# Side-chain changes in a minibinder against 3-dehydroquinate dehydratase

The target is 3-dehydroquinate dehydratase, an enzyme of the shikimate pathway. Its binding site spans helices and loops, where exposed hydrophobic side chains lie among polar and charged ones.

Target sequence: MSSTILVIHGPNLNLLGKREPEVYGHLTLDNINRQLIAQAEQASITLDTFQSNWEGAIVDRIHQAQTEGVKLIIINPAALTHTSVALRDALLGVAIPFIEVHLSNVHAREAFRHHSYLSDKAIGVICGLGAKGYSFALDYAIEKIQPSNPN

Starting binder, 91 residues: DFLKRLRSPEALKRLRNPEAAEEVAEEARENGLYSEFTEEVYRRYQEAVARAASGSGSGSSSEEEEEIERLLILFLSAILDEAEIFGYYYN

The predicted pose of the binder on its target:
């Protein structure tokens, strides 16, 4: 019933693969989520995914993760990366370790994207590697939460 | 073009003018870059601007100015992400 790892997707990520898929490809957020769930299942880890455009809904989901006993969060905060004290406070409040992921290299984009309200408290940040960034974060997460991991 | 203007270092400063922000919102709608999220952010921006204009008379608080700035950053980020989510990650 409860998930060990939670993947959170922020605003507008539900639009991946929806516009002009013949030009931009067919990879949808649903495809990414299914791949991550399968990857976790191979390691006998239960993984849940959540996407919302709404800051308050994401905050509530983070609070619920504590009740569910989630051990690690992988989060792509999208636009909220650069503005959300509330998201930062929610993550710190539940004290669940988290990895920050971005599809694009935010450091190569507009100047306002160079600051993240999460990155100084994340256990790591992966950006610029597209959907593979999620898979890499999950590989690390699975290793980190395994009971037999000596480190 | 529209996206190039939004990426410029001056874009955020220009958007502090409410008329300029309205022009950007209209252009975003015309280009299909105006999701439910982007629309809600713009609505909150308009409300914050209206509160600053009517509620304090001569003195907007620094907290209201900071809120308006965060909403502008979020608005600009949302439009550019919509454009790049559809085009950038698959090219």
């Amino acid at each position: 019933m409860s998930s060990t790892i939670l993947v959170i997707h922020g605003p507008n990520l539900n639009l991946l693969g929806k516009r002009e898929p013949e030009v931009y490809g067919h990879l949808t957020l649903d495809n990414i989520n299914r791949q991550l769930i399968a990857q976790a299942e191979q390691a006998s880890i239960t993984l849940d995914t959540f996407q919302s455009n709404w800051e308050g809904a994401i905050v509530d989901r983070i609070h619920q993760a504590q009740t569910e006993g989630v051990k690690l969060i992988i989060i792509n905060p999208a636009a909220l990366t650069h503005t959300s004290v509330a998201l930062r406070d929610a993550l710190l409040g539940v004290a669940i370790p988290f990895i920050e992921v971005h599809l694009s290299n935010v450091h190569a984009r507009e100047a306002f994207r160079h600051h993240s309200y999460l990155s100084d408290k994340a256990i790591g940040v992966i950006c610029g590697l597209g959907a593979k960034g999620y898979s890499f974060a999950l590989d690390y997460a699975i290793e980190k939460i395994q009971p037999s991991n000596p480190n | 073009d529209f996206l190039k203007r939004l990426r410029s270092p001056e874009a955020l400063k220009r958007l502090r003018n409410p008329e300029a922000a309205e022009e950007v919102a209209e252009e975003a709608r015309e280009n299909g870059l105006y999701s439910e999220f982007t629309e809600e952010v713009y609505r909150r921006y308009q409300e914050a601007v209206a509160r600053a204009a009517s509620g304090s008379g001569s003195g907007s608080s620094s907290e209201e100015e900071e809120e308006i700035e965060r909403l502008l950053i979020l608005f600009l980020s949302a439009i550019l992400d919509e454009a790049e989510i559809f085009g950038y990650y698959y090219n």

None of these binders has been made or assayed, so every structure and binding effect is a prediction. Each trial applies one mutation to the incumbent, the best design so far, and is judged against it.

## The tryptophan patch and the arginine pair

Trial 1. The model suggests that E40Y leaves affinity for the target far lower than before. In binder helix 4, both the glutamate and the tyrosine rest against target W54, so the contacts do not explain the loss. The ring may be too bulky here, or the charge may matter.

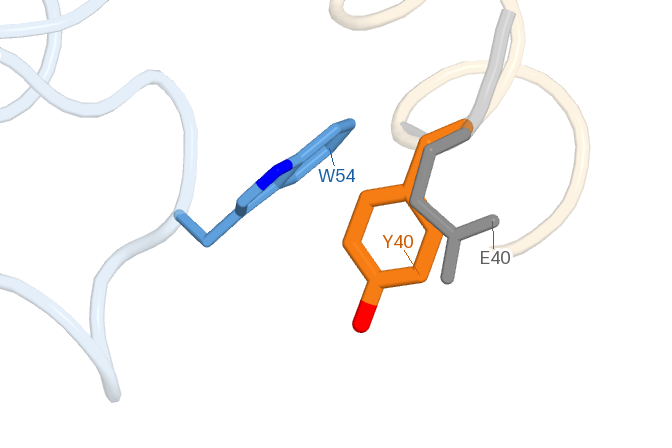
E40Y beside target W54, with the old side chain in gray, the new one in orange and the target in blue. In every panel, a dashed line is a polar contact in that particular model; the text goes by what most predictions agree on, which may be fewer bonds.

Trial 2. If we introduce S77V, the prediction is looser binding. S77, in binder helix 5, touches target A79 and F112 and forms hydrogen bonds with R113. Valine adds contact with target H82 but has no hydroxyl, and the bonds to R113 disappear. Extra nonpolar contact seems a poor substitute for them.

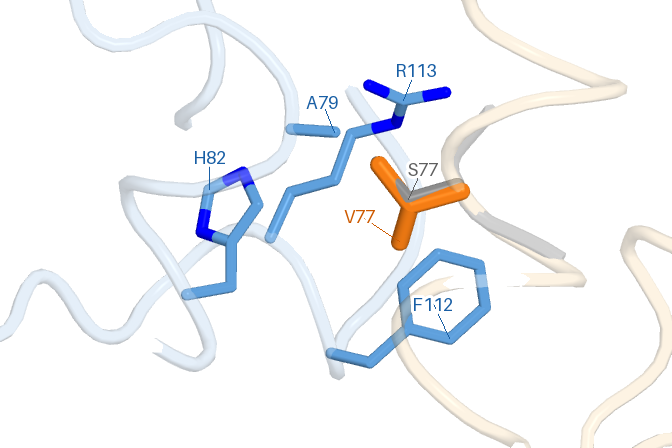
S77V with target A79, H82, F112 and R113.

Trial 3. Predicted affinity after E36V is essentially unchanged. Valine lies against target W54 as the helix 4 glutamate does, suggesting that this contact needs no charge. The starting design remains the incumbent.

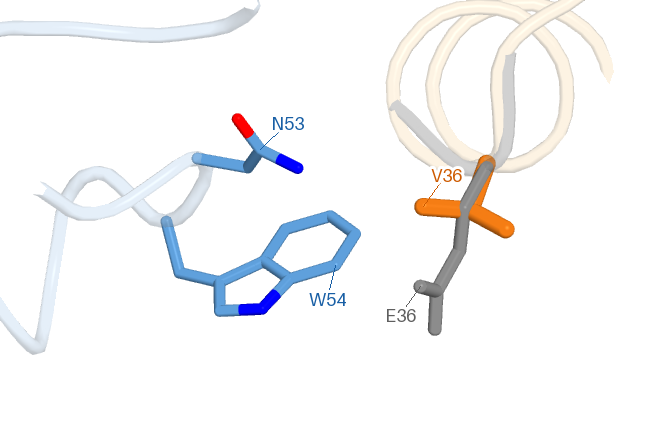
E36V with target N53 and W54.

Trial 4. The model suggests that L80E raises affinity. The binder's leucine, in helix 5, lies against target E110, whereas glutamate forms a salt bridge with target R113. An acid plausibly suits this patch, which also holds target R109. Elsewhere, binder L12 gains contact with target F112, and binder T38 a hydrogen bond to target N12. L80E is carried forward.

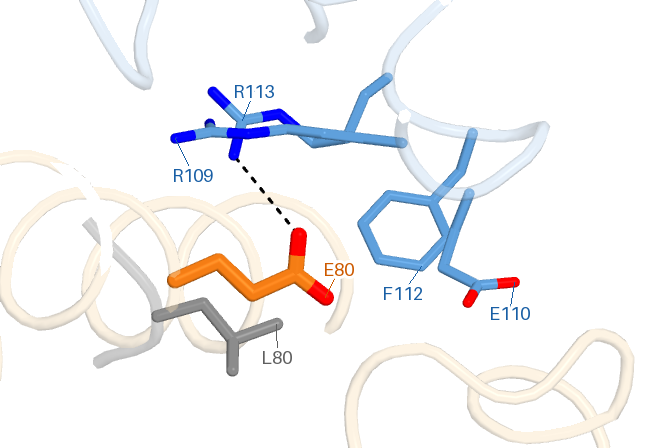
L80E with target R109, E110, F112 and R113.

Trial 5. With A11I, we can expect tighter binding. The alanine in binder helix 2 has no lasting target contact, and isoleucine only grazes target F112. Binder R7 also gains a hydrogen bond to the backbone of target A108. Such modest changes leave the cause uncertain, though the larger side chain may help seat this part of the binder. A11I joins the incumbent.

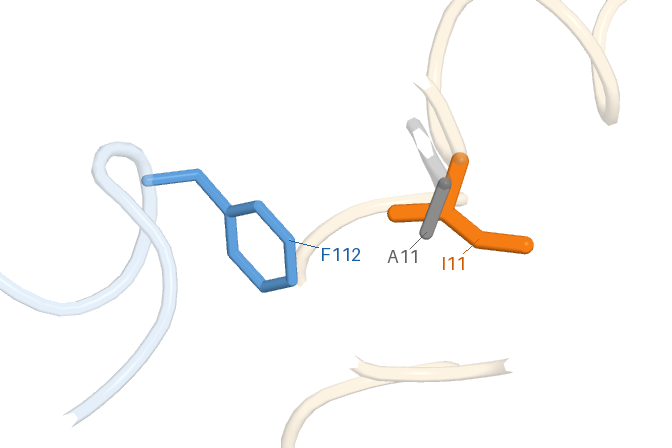
A11I with target F112.

Trial 6. Predicted affinity after the reversion E80L is sharply reduced. In the incumbent, binder E80 forms salt bridges with both target R109 and R113, despite the nearby negative charge of E110. Leucine exchanges these for contact with target E110 and F112, which apparently cannot compensate.

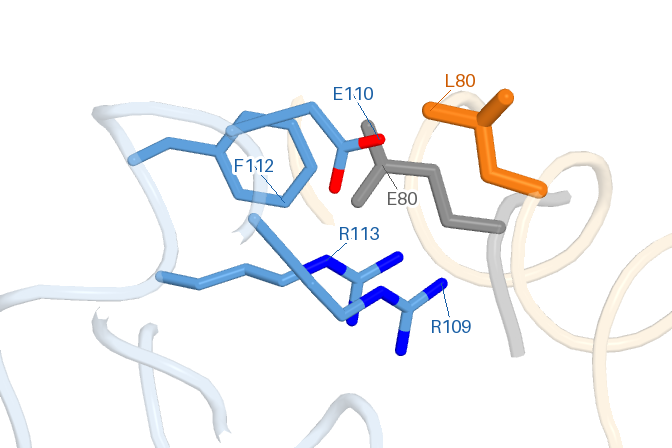
E80L with target R109, E110, F112 and R113.

## The leucine patch and the polar contacts

Trial 7. The model suggests that I85M leaves affinity about where it was. I85, in binder helix 5, lies against target N12, L13, L15 and L16, and methionine keeps all but L15. The patch appears to accept either hydrophobic side chain, and I85 stays.

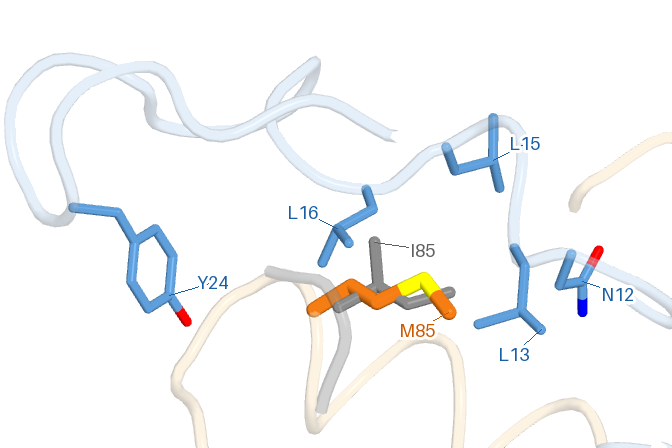
I85M with target N12, L13, L15, L16 and Y24.

Trial 8. If we introduce E80A, the prediction is much looser binding. Alanine loses both salt bridges and only brushes target R109, E110 and R113. Since small and large nonpolar residues both fall well short of glutamate, its carboxylate is probably what counts.

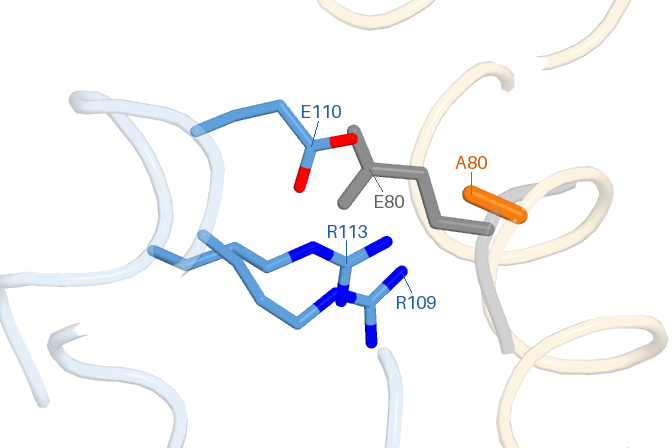
E80A with target R109, E110 and R113.

Trial 9. Computed affinity after E40D is about the same, and E40 stays. The shorter acid still reaches target W54. Taken with the tyrosine result, this suggests that charge or modest size matters more than exact length. The hydrogen bond from binder R7 to target A108 vanishes here, as in trial 7, so it appears dispensable.

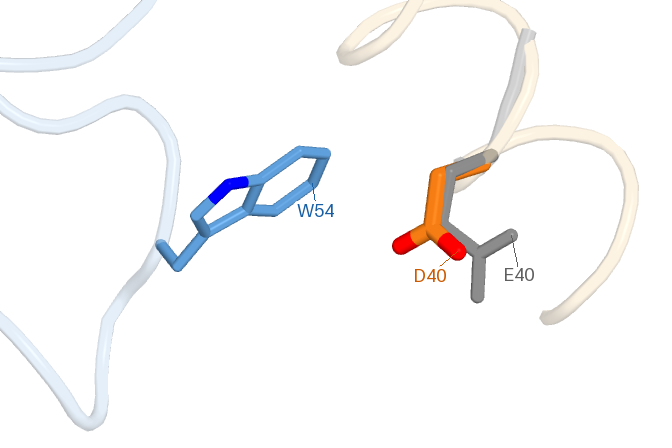
E40D with target W54.

Trial 10. The model suggests that D81W leaves affinity far lower. D81, in binder helix 5, forms a hydrogen bond with the backbone of target A79 and a salt bridge with R113. Tryptophan touches target A78, A79, H102 and V106 but makes neither polar link. Its broader surface probably cannot repay that loss.

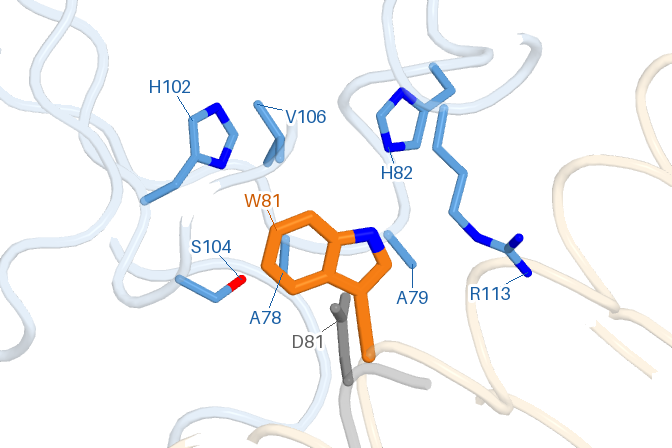
D81W with target A78, A79, H82, H102, S104, V106 and R113.

Trial 11. With S35D, we can expect much looser binding. S35 sits in a binder loop and forms a hydrogen bond with target N12. Aspartate loses that bond and makes only glancing contact with target N12, L15 and N53. A small neutral hydroxyl seems to fit better than a carboxylate, which is costly to remove from water.

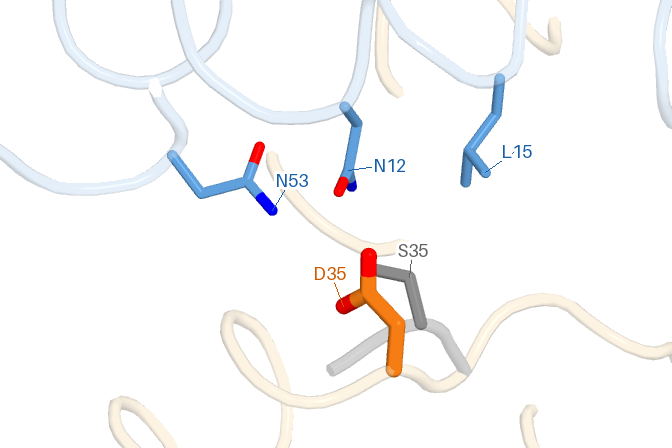
S35D with target N12, L15 and N53.

## The exposed aromatics and the surface around target A79

Trial 12. Predicted affinity after L12D is greatly reduced. Leucine in binder helix 2 rests on target F112, while aspartate finds no stable partner on the target. Lost hydrophobic cover for the ring is a likely cause, although binder S77 also loses a hydrogen bond to target R113.

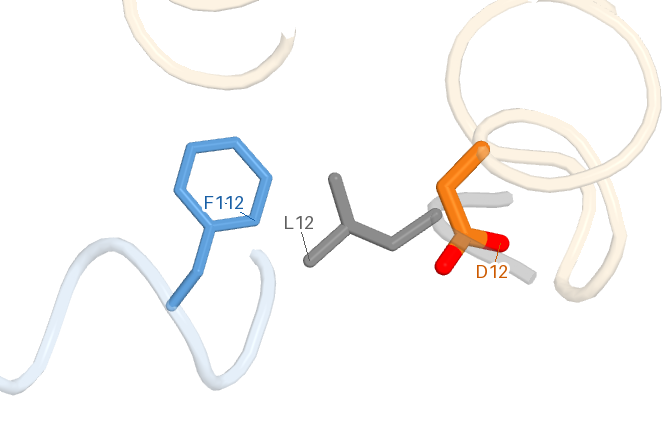
L12D with target F112.

Trial 13. The model suggests that E36D leaves affinity far lower than before. The charge is the same, but aspartate scarcely reaches target W54. Glutamate and valine both lie against that ring and fare alike, so binder position 36 seems to need enough hydrocarbon to maintain the contact.

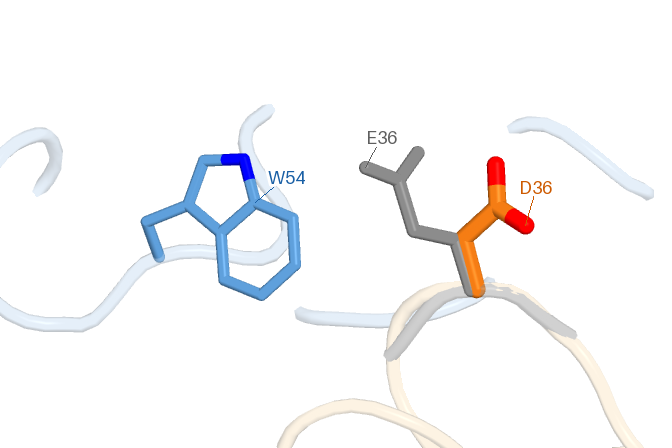
E36D with target W54.

Trial 14. If we introduce D81Q, the prediction is much looser binding. Glutamine touches target A78 but gives up the A79 backbone bond and the R113 salt bridge, and binder S77 loses a hydrogen bond to R113 too. Neither a neutral polar group nor a large aromatic one appears able to replace the aspartate.

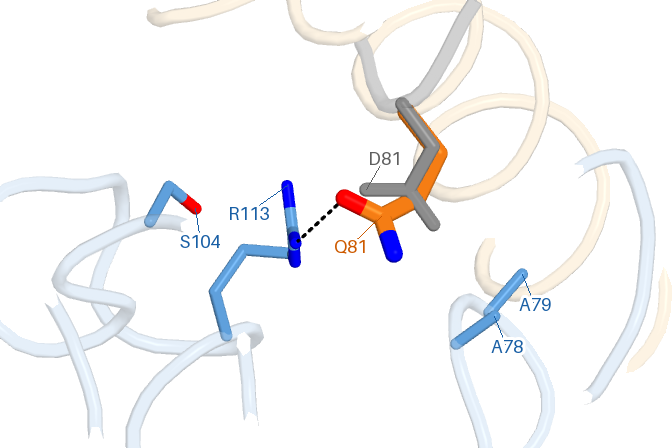
D81Q with target A78, A79, S104 and R113.

Trial 15. Modelled affinity after L74M is reduced. At this position in binder helix 5, both side chains meet target A79, L80 and T83, so these contacts offer no explanation. The flexible, unbranched methionine may cost more to hold in place.

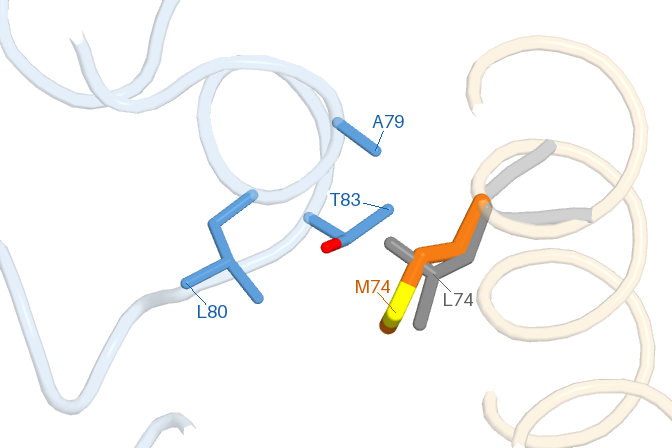
L74M with target A79, L80 and T83.

## Target N12 and the hydrophobic contacts

Trial 16. The model suggests that E82L leaves affinity higher than before. Both residues, in binder helix 5, lie against target N12, and binder T38 loses its hydrogen bond to that residue, so no new contact accounts for the gain. Leucine may avoid the cost of partly burying a charge. E82L is carried forward.

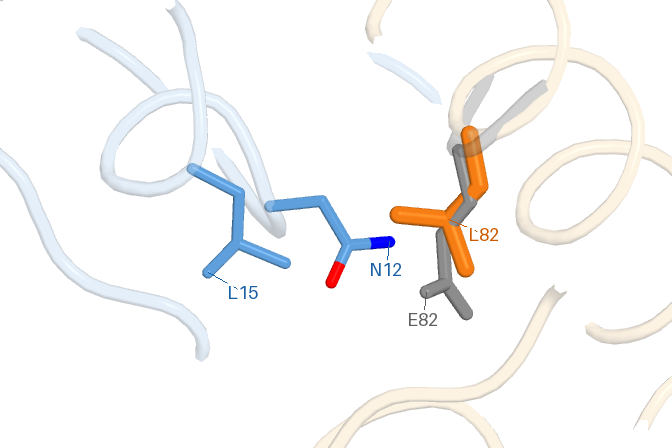
E82L with target N12 and L15.

Trial 17. With L74I, we can expect steady binding. The incumbent's leucine now touches target A79 and L80, whereas isoleucine meets T83, and binder F37 picks up contact with A79. Either branched side chain seems adequate, and L74 stays.

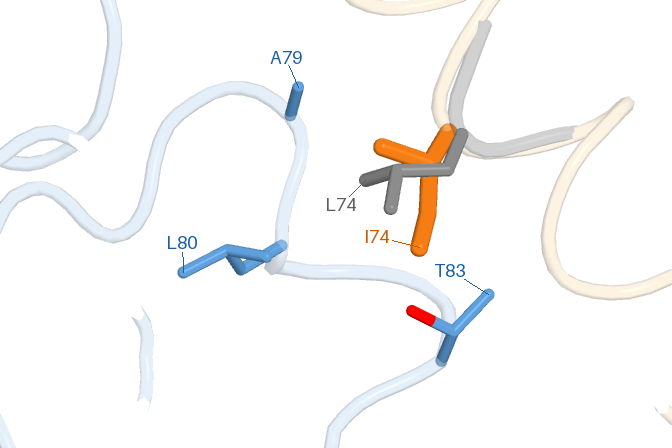
L74I with target A79, L80 and T83.

Trial 18. Predicted affinity after E36V, now applied to the updated incumbent, is again essentially unchanged. Valine preserves the contact with target W54, supporting the view that packing matters more than charge here. The mutation is not adopted.

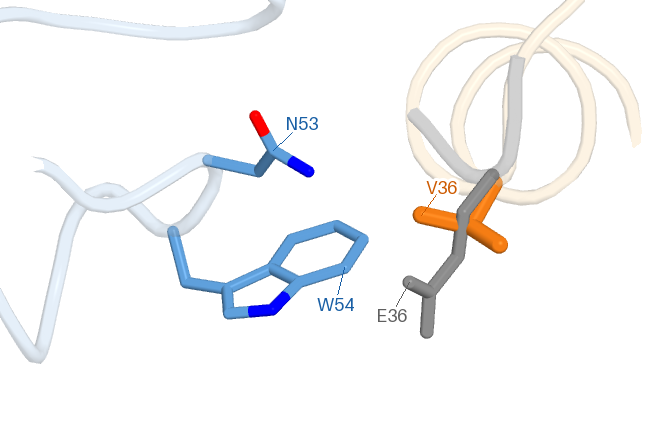
E36V with target N53 and W54.

## The whole interface

The best design is the one from trial 16, carrying A11I, L80E and E82L. It is predicted to bind far better than the starting design, and its interface is modelled with confidence.

Final binder: DFLKRLRSPEILKRLRNPEAAEEVAEEARENGLYSEFTEEVYRRYQEAVARAASGSGSGSSSEEEEEIERLLILFLSAIEDLAEIFGYYYN

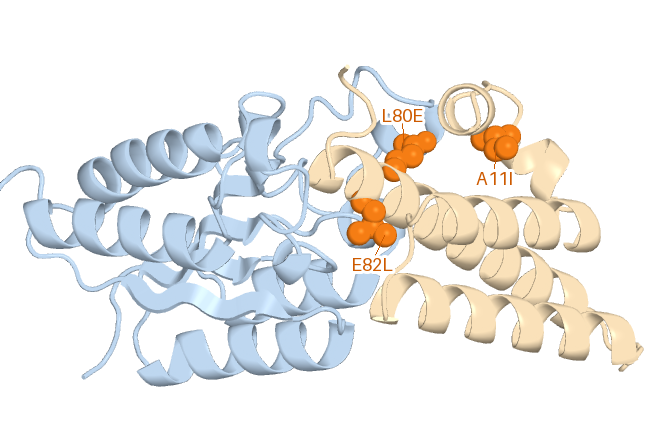
The final complex, with the target in pale blue, the binder in pale orange and the side chains changed by A11I, L80E and E82L as orange spheres.

The predictions favor a binder whose helix 5 meets the target's arginines with a polar cluster. Glutamate at 80 pairs with target R109 and R113, aspartate at 81 links R113 and the A79 backbone, and serine at 77 adds hydrogen bonds to R113. A second serine, at binder position 35, engages target N12.

Around this cluster, they favor hydrophobic side chains: binder I11 and L12 near target F112, leucine at 82 against target N12, leucine or isoleucine at 74, and isoleucine or methionine at 85. Against target W54, binder position 36 accepts glutamate or valine, and position 40 accepts either acid. Binder F37, I73, L76, E84 and F86 also line the interface, but their preferences are untested.

The changes predicted to weaken binding are nonpolar residues at binder position 80, valine at 77, tryptophan or glutamine at 81, tyrosine at 40, methionine at 74, and aspartate at 12, 35 or 36. In these models, added negative charge helps where a target arginine can pair with it, and extra packing does not make up for broken bonds to those arginines.